Client: My target is a DUF3489 domain-containing protein from Rhodobacterales, possibly just one domain of it: MAISTQKRAPRSNAGAGGRITKKDQLIKLLGQKNGADIKAISDKFGWQLHSTRAALSGLRKAGYELDTQKLEGKPARYTILSIPPLAEVQLDAA

The starting binder is this nanobody: EVQLVESGGGVVQPGGSLRLSCVASRIDGDIYIVAWYRQTPGNQRDWLATINYNGYPTYADSVKGRFTVSRDNAKNTVYLQMNSLRPEDTALYYCRDPINDYWGQGTLVTVSS

The predicted pose of the binder on its target:
């Protein structure tokens, strides 16, 4: 939908355009029921594991609180416990 | 799309309690993370609490111990139980889906003698 005609009413504090960054897609994935394991995240985005770990670390540095569940013999599973304060989520992504 | 509707606001005396509700409606599913905020005139919205799908709550220090967030996933509803209310808790209270950045319209809480 990136080529669609301009029709956007401004949403409160929402970013421009209809494109969602990889970071935003990761946040949505981890915010869903049961989150996602590190292998599923890597497969969904086409990332190597070290890139997935770097992205998860970046979310923590941005103020997201993530739970990491490690069960023997299973990939680590991540869920969002809490979000950063409002000022962080209002950042202009441009 | 997500539509969020807050309810349960009203007038209460200091020391009283209120329970706010946030009902989410989506065609295709549940809301997973809900956060509560409040706003007084002339100020930015203040974060109060967040609850994830599994019921894990997080609180701002200013309300910890007085406010409790909970959820009933069968009803797509999140609650904010507010106890030991003070006049400074008077505000417009909002729920938010922070994943998709949707806000409700707010419900007014007035704490006054």
């Amino acid at each position: 939908m990136a080529i669609s005609t301009q029709k956007r009413a401004p949403r409160s504090n929402a970013g421009a355009g209809g494109r969602i960054t990889k970071k935003d897609q990761l946040i949505k994935l981890l915010g869903q029921k049961n989150g996602a394991d590190i292998k599923a995240i890597s497969d969904k985005f086409g990332w190597q594991l070290h890139s997935t770990r770097a992205a998860l670390s970046g979310l923590r540095k941005a103020g997201y609180e993530l739970d990491t569940q490690k069960l023997e013999g299973k990939p680590a599973r991540y869920t969002i416990l809490s979000i950063p304060p409002l000022a962080e989520v209002q950042l202009d992504a441009a | 799309e997500v539509q969020l509707v807050e309810s349960g606001g009203g007038v209460v005396q200091p020391g009283g309690s209120l329970r706010l509700s946030c009902v989410a409606s989506r065609i295709d599913g549940d809301i997973y993370i809900v956060a509560w905020y409040r706003q007084t005139p002339g100020n930015q919205r203040d974060w109060l609490a967040t609850i994830n799908y599994n019921g894990y709550p997080t609180y701002a220090d200013s309300v910890k111990g007085r406010f409790t967030v909970s959820r009933d996933n069968a009803k797509n509803t999140v609650y904010l139980q507010m106890n030991s209310l003070r006049p400074e808790d008077t505000a417009l209270y909002y729920c938010r889906d922070p994943i998709n950045d949707y806000w409700g319209q707010g419900t007014l809480v007035t704490v006054s003698s």

How does it sit?

Consultant: All structures and binding outcomes here are predictions, and nothing is measured. Numbering runs sequentially along each chain, without an antibody scheme.

CDR1 lies against target G31 to K33 and I80, CDR2 against target K33 and I80 to S82, and CDR3 against target K28, I83 and L86. Framework Y37 and W103 also rest on that leucine. Each round edits the reference, meaning the best binder so far.

Client: What about N52→L with D101→Y?

Consultant: In CDR2, N52 hydrogen-bonds to the backbone of target I80, while D101 in CDR3 has no steady partner. The pair is predicted to weaken binding, and no reliable pose emerges. Leucine's side chain cannot make that bond, though either edit could be responsible.

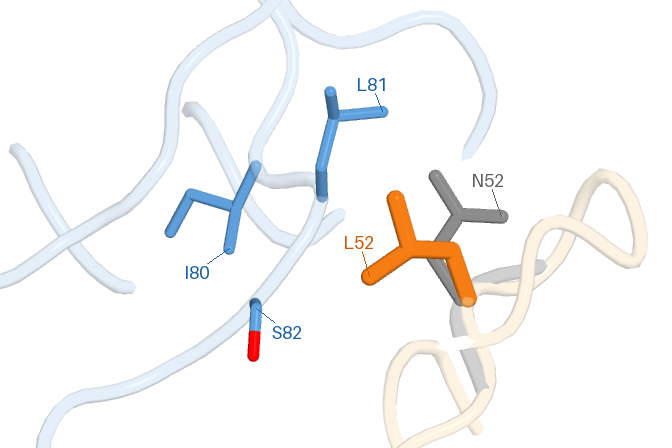
N52→L near target I80 to S82, overlaid on the reference pose, with old side chain gray, new orange and target blue. Dashes in these pictures mark polar contacts in a single prediction; only those that persist from model to model count as bonds in the text.

Client: And I99→S with N100→W?

Consultant: Both CDR3 residues meet target K28, I99 by packing and N100 by a hydrogen bond. This variant is less likely to bind, by the model, which cannot place it confidently. Disturbing both holds on the lysine may be the cost.

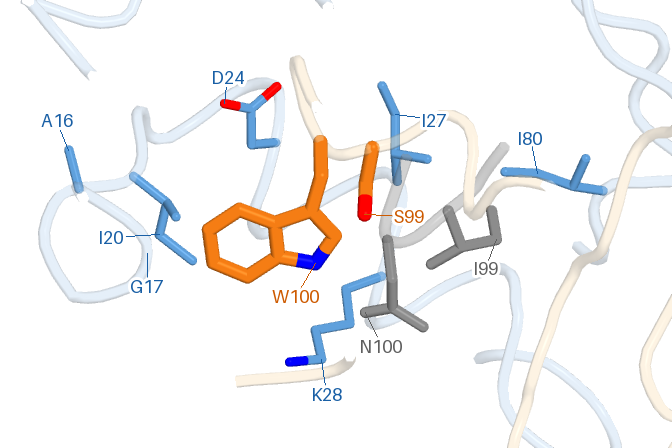
I99→S and N100→W near target D24, I27 and K28.

Client: Y53→F and N100→E?

Consultant: Y53 in CDR2 leans on target K33, and N100 bonds to target K28. Predicted binding hardly changes. In a shifted pose, F53 keeps the packing and E100 forms a salt bridge to K28, so the tyrosine's hydroxyl seems dispensable.

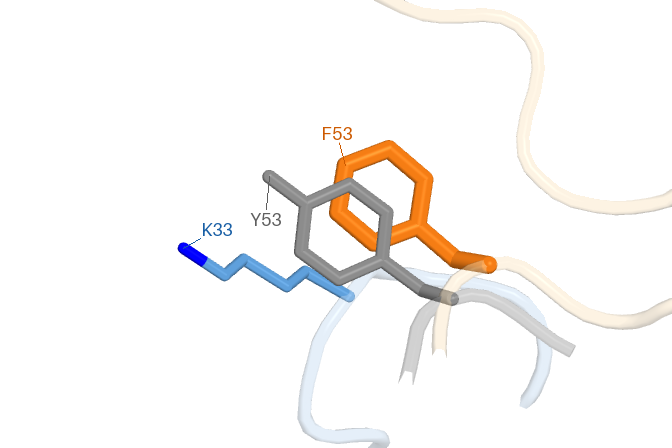
Y53→F beside target K33.

Client: Y56→W and D101→K?

Consultant: Y56 in CDR2 covers target L81, and D101 is unpaired. The model rates binding about the same. W56 covers the same leucine and K101 finds no partner, so the larger ring apparently adds little.

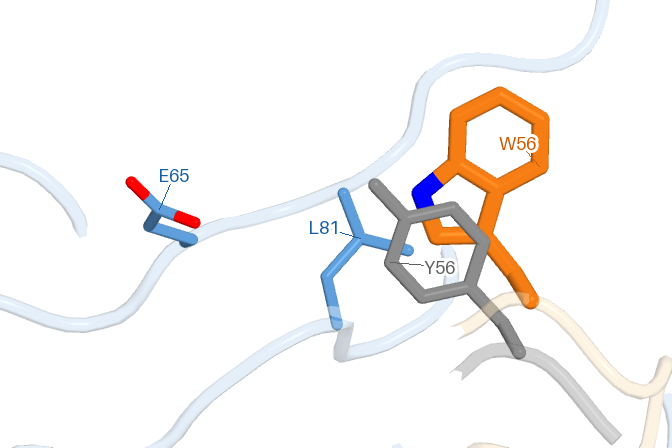
Y56→W near target E65 and L81.

Client: T50→N with Y53→D?

Consultant: T50 in CDR2 grazes target L81 to I83, and Y53 packs against target K33. These edits are predicted to weaken binding. N50 gains packing on S82 and a bond to the I83 backbone, but D53 only brushes K33. The lysine may favor a ring along its carbon chain over an opposite charge.

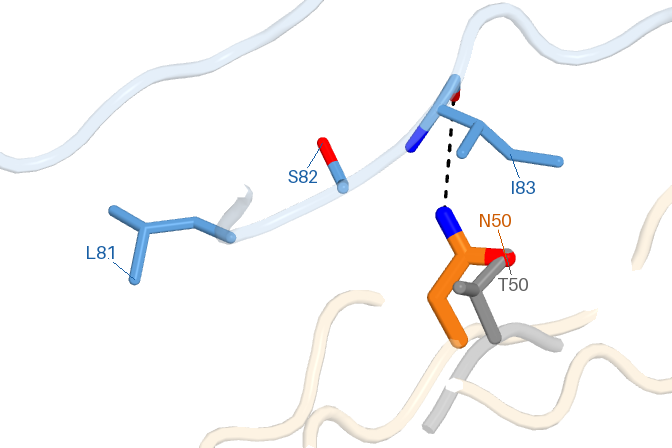
T50→N beside target L81 to I83.

Client: Y32→W and I33→V, in CDR1?

Consultant: Y32 lies across target G31 to K33, and I33 touches target I80. The model makes this one less likely to bind. W32 loses K33, the shorter V33 scarcely reaches I80, and binder Y37 and W103 leave target L86. Thinner packing is a plausible cause.

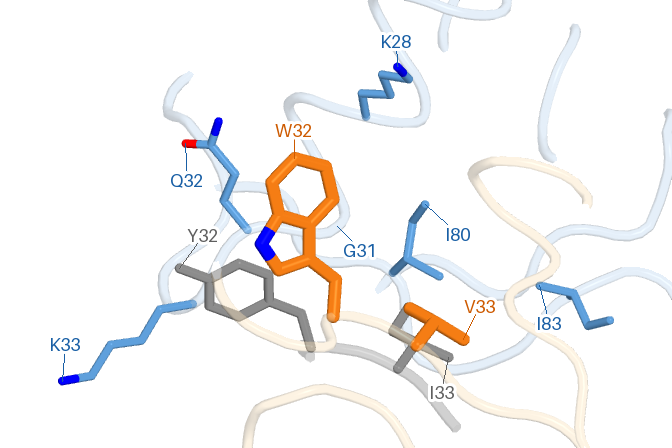
Y32→W and I33→V near target G31 to K33 and I80.

Client: T50→W with N100→E?

Consultant: T50 skims target L81 to I83, and N100 bonds to target K28. Binding is predicted to weaken sharply, with no dependable pose. Since E100 is tolerated in round 3, I suspect the tryptophan crowds that stretch.

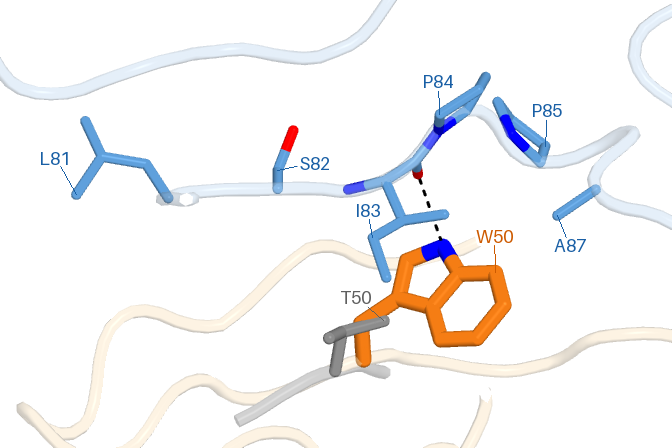
T50→W near target L81 to P85.

Client: T58→R and D101→E?

Consultant: T58 in CDR2 rests on target S82, and D101 has no lasting contact. The prediction is essentially unchanged. R58 keeps S82 and adds a salt bridge to target E65, while E101 stays unpaired. The contacts don't explain why this brings no gain.

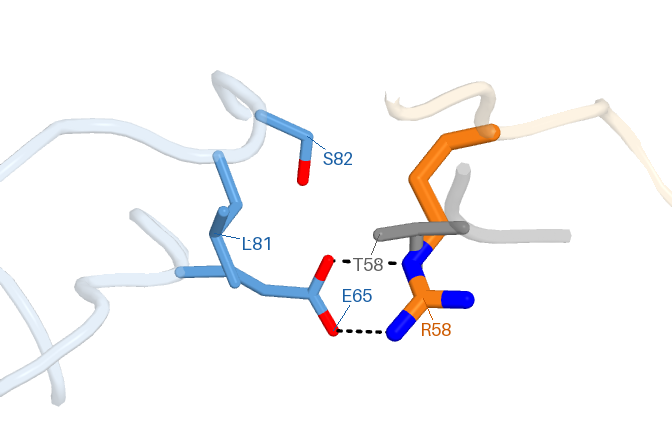
T58→R near target E65, L81 and S82.

Client: Y53→K with Y56→D?

Consultant: These tyrosines pack against target K33 and L81, respectively. The variant is far less likely to bind, by the model, and has no convincing pose. A positive charge beside lysine and an acid against leucine are both plausible mismatches.

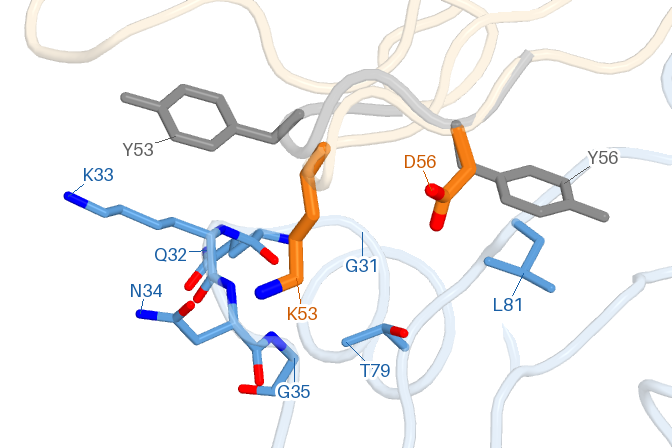
Y53→K and Y56→D near target K33 and L81, overlaid on the reference pose.

Client: N54→Y and T58→V?

Consultant: N54 in CDR2 only brushes target N34, and T58 sits on target S82. Together the edits are predicted to strengthen binding, and both enter the reference. The pose shifts: Y54 bonds to the N34 backbone and V58 keeps S82. Binder Y32 now packs on target I80 and bonds to its backbone, which may help, although binder W103 leaves target L86.

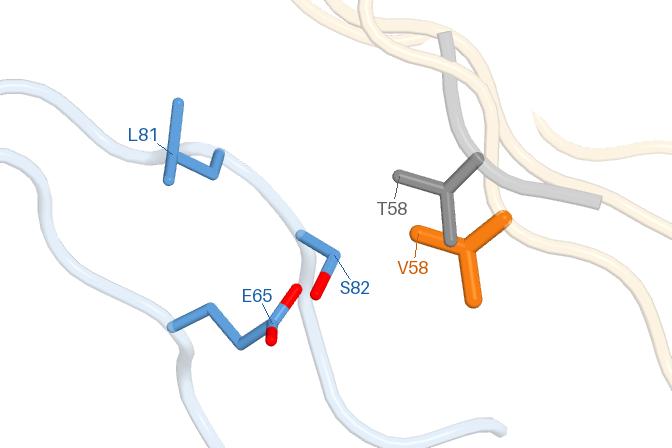
T58→V near target E65, L81 and S82.

Client: From there, Y32→L and Y54→N?

Consultant: Y32 spans target G31 to K33 and I80, and Y54 bonds to the backbone of target N34. The model expects weaker binding. As the pose moves, N54 bonds to the K33 backbone, but L32 keeps only G31. Losing the hold on I80 may matter.

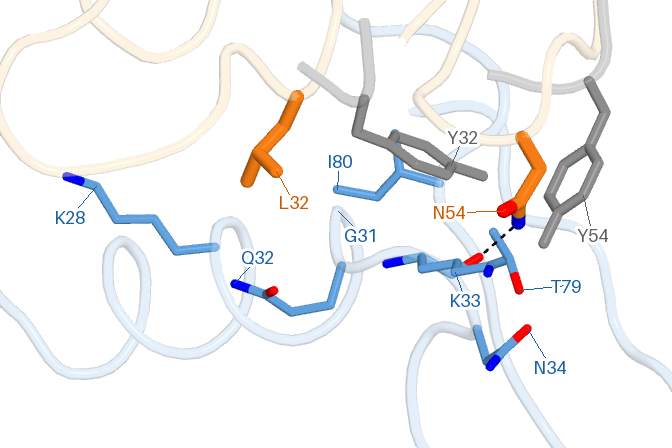
Y32→L and Y54→N near target G31 to N34 and I80.

Client: Y32→L with R96→F?

Consultant: Y32 has those same contacts, and R96 in CDR3 packs against target L86. Predicted binding weakens greatly, and no trustworthy pose remains. The tyrosine's grip may again be missed, but the effects can't be separated.

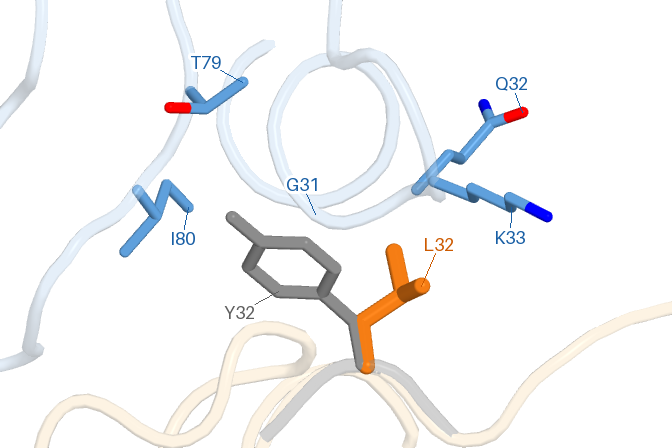
Y32→L near target G31 to K33 and I80, overlaid on the reference pose.

Client: Y32→L with V58→T?

Consultant: Besides Y32, this changes the valine on target S82. By the model, it is much less likely to bind, and its placement is uncertain. All three L32 variants fall behind, suggesting that this reference relies on the tyrosine.

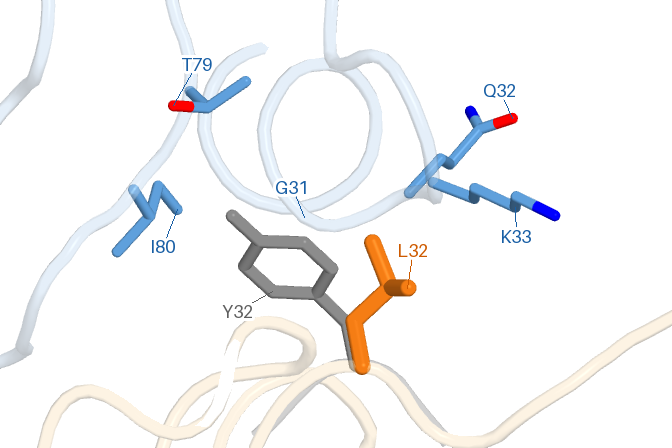
Y32→L beside target G31 to K33, T79 and I80, overlaid on the reference pose.

Client: I33→F and R96→F?

Consultant: I33 touches target I80, and R96 touches target L86. This pair is predicted to strengthen binding and becomes the reference. F33 spreads across target G31, I80, L81 and I83, while F96 keeps L86. The pose shifts, with binder Y32 releasing I80, binder N52 losing its bond there, and the CDR3 backbone bonding to target R8 and R11. Broader hydrophobic packing is a likely reason, though neither edit is isolated.

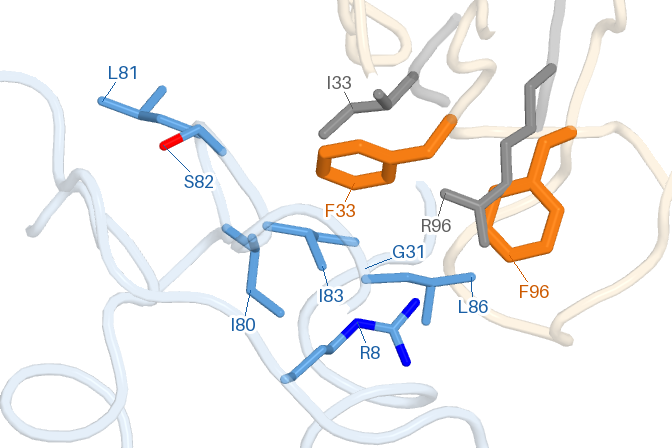
I33→F and R96→F near target G31, I80, I83 and L86.

Client: D101→Q and Y102→Q, in CDR3?

Consultant: D101 now forms salt bridges with target R8 and R11, while Y102 grazes target N13. The edits are predicted to weaken binding. The pose shifts and neither glutamine finds a steady partner. The acid probably matters now that arginines are within reach.

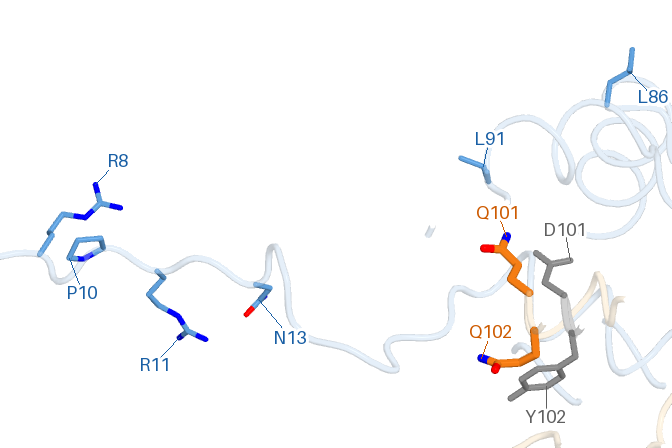
D101→Q and Y102→Q near target R8, R11 and N13.

Client: F96→W with P98→F?

Consultant: F96 rests on target L86. P98, also in CDR3, packs on target I83 and bonds through its backbone to target R8 and R11. The model predicts much weaker binding. W96 moves to target L91, and F98 touches target I27 and I83 but loses the arginine bonds. The added bulk seems to displace the loop.

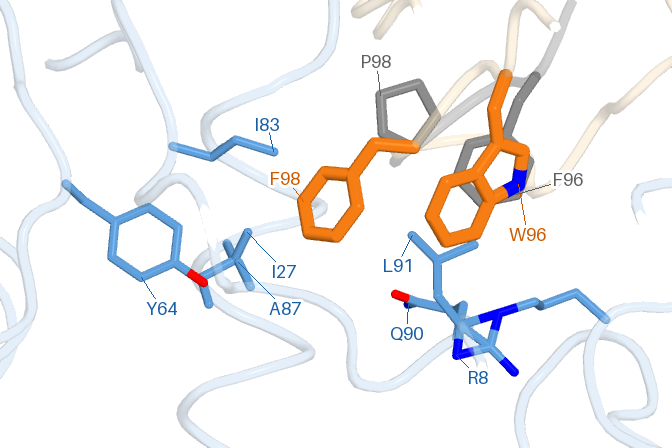
F96→W and P98→F near target R8, I27, I83 and L91.

Client: What about Y32→L and Y54→N on this reference?

Consultant: Here Y32 covers target G31 to K33, and Y54 packs on target K33 and bonds to target N34. The variant is more likely to bind, by the model, so both edits carry forward. L32 packs against target K28, G31 and Q32, N54 bonds to the K33 backbone, and binder N52 regains its bond to target I80. Unlike in round 11, F33 and F96 are present and Y32 has already left I80, probably making the tyrosine replaceable.

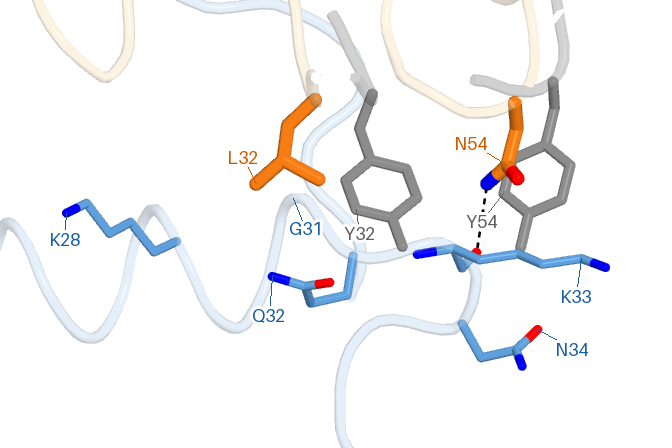
Y32→L and Y54→N near target K28 and G31 to N34.

Client: Y53→G and I99→P?

Consultant: Y53 leans on target K33. I99 packs against target K28 and I83, and its backbone bonds to target R11. Binding is predicted to weaken severely, leaving no credible pose. Glycine removes the ring and proline restricts the backbone, so either could be the cause.

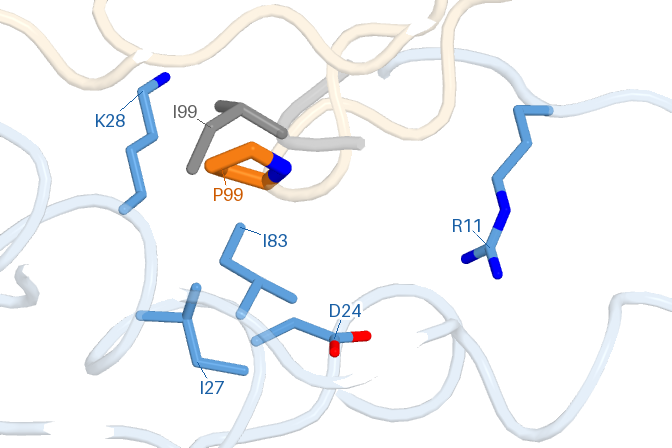
I99→P near target R11, K28 and I83.

Client: Y53→S with P98→T?

Consultant: Y53 rests on target K33, while P98 packs on target I83 and bonds through its backbone to target R8. The model finds this less likely to bind. S53 bonds to the backbone of target G31 and K33, and T98 keeps R8 but loses I83. The new bonds apparently cannot replace the lost packing.

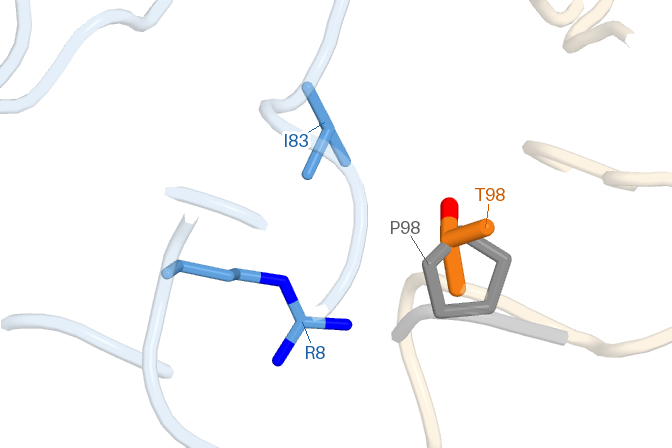
P98→T near target R8 and I83.

Client: Which design is best overall?

Consultant: The one from round 17: EVQLVESGGGVVQPGGSLRLSCVASRIDGDILFVAWYRQTPGNQRDWLATINYNGYPVYADSVKGRFTVSRDNAKNTVYLQMNSLRPEDTALYYCFDPINDYWGQGTLVTVSS

It carries Y32→L, I33→F, T58→V and R96→F, with position 54 back to asparagine. It is far more likely to bind than the start, by the model, and its predicted interface is confident.

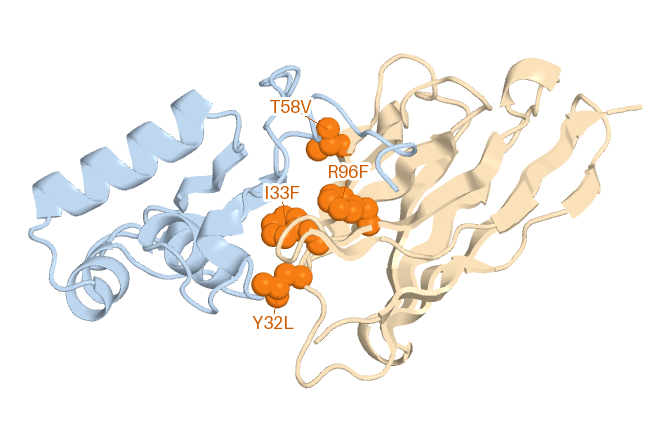
The whole final complex, target pale blue and binder pale orange, with side chains that differ from the start as orange spheres.

Client: So what does this target want?

Consultant: The predictions favor hydrophobic cover for target I80, L81, I83 and L86, supplied by binder F33, an aromatic at 56, P98, I99 and F96. They also favor a ring at binder 53 against target K33, binder N52 bonding to the target I80 backbone, and an acid at binder 101 once target R8 and R11 are close. Binder V58 sits on target S82, and framework residues hold target P85 to L91.

They disfavor variants with tryptophan at binder 50, extra bulk at 96 and 98 together, small or charged residues at 53, or serine or proline at 99. Leucine at 32 is favored only alongside F33 and F96. Because edits come in pairs, these single-position preferences remain inferences.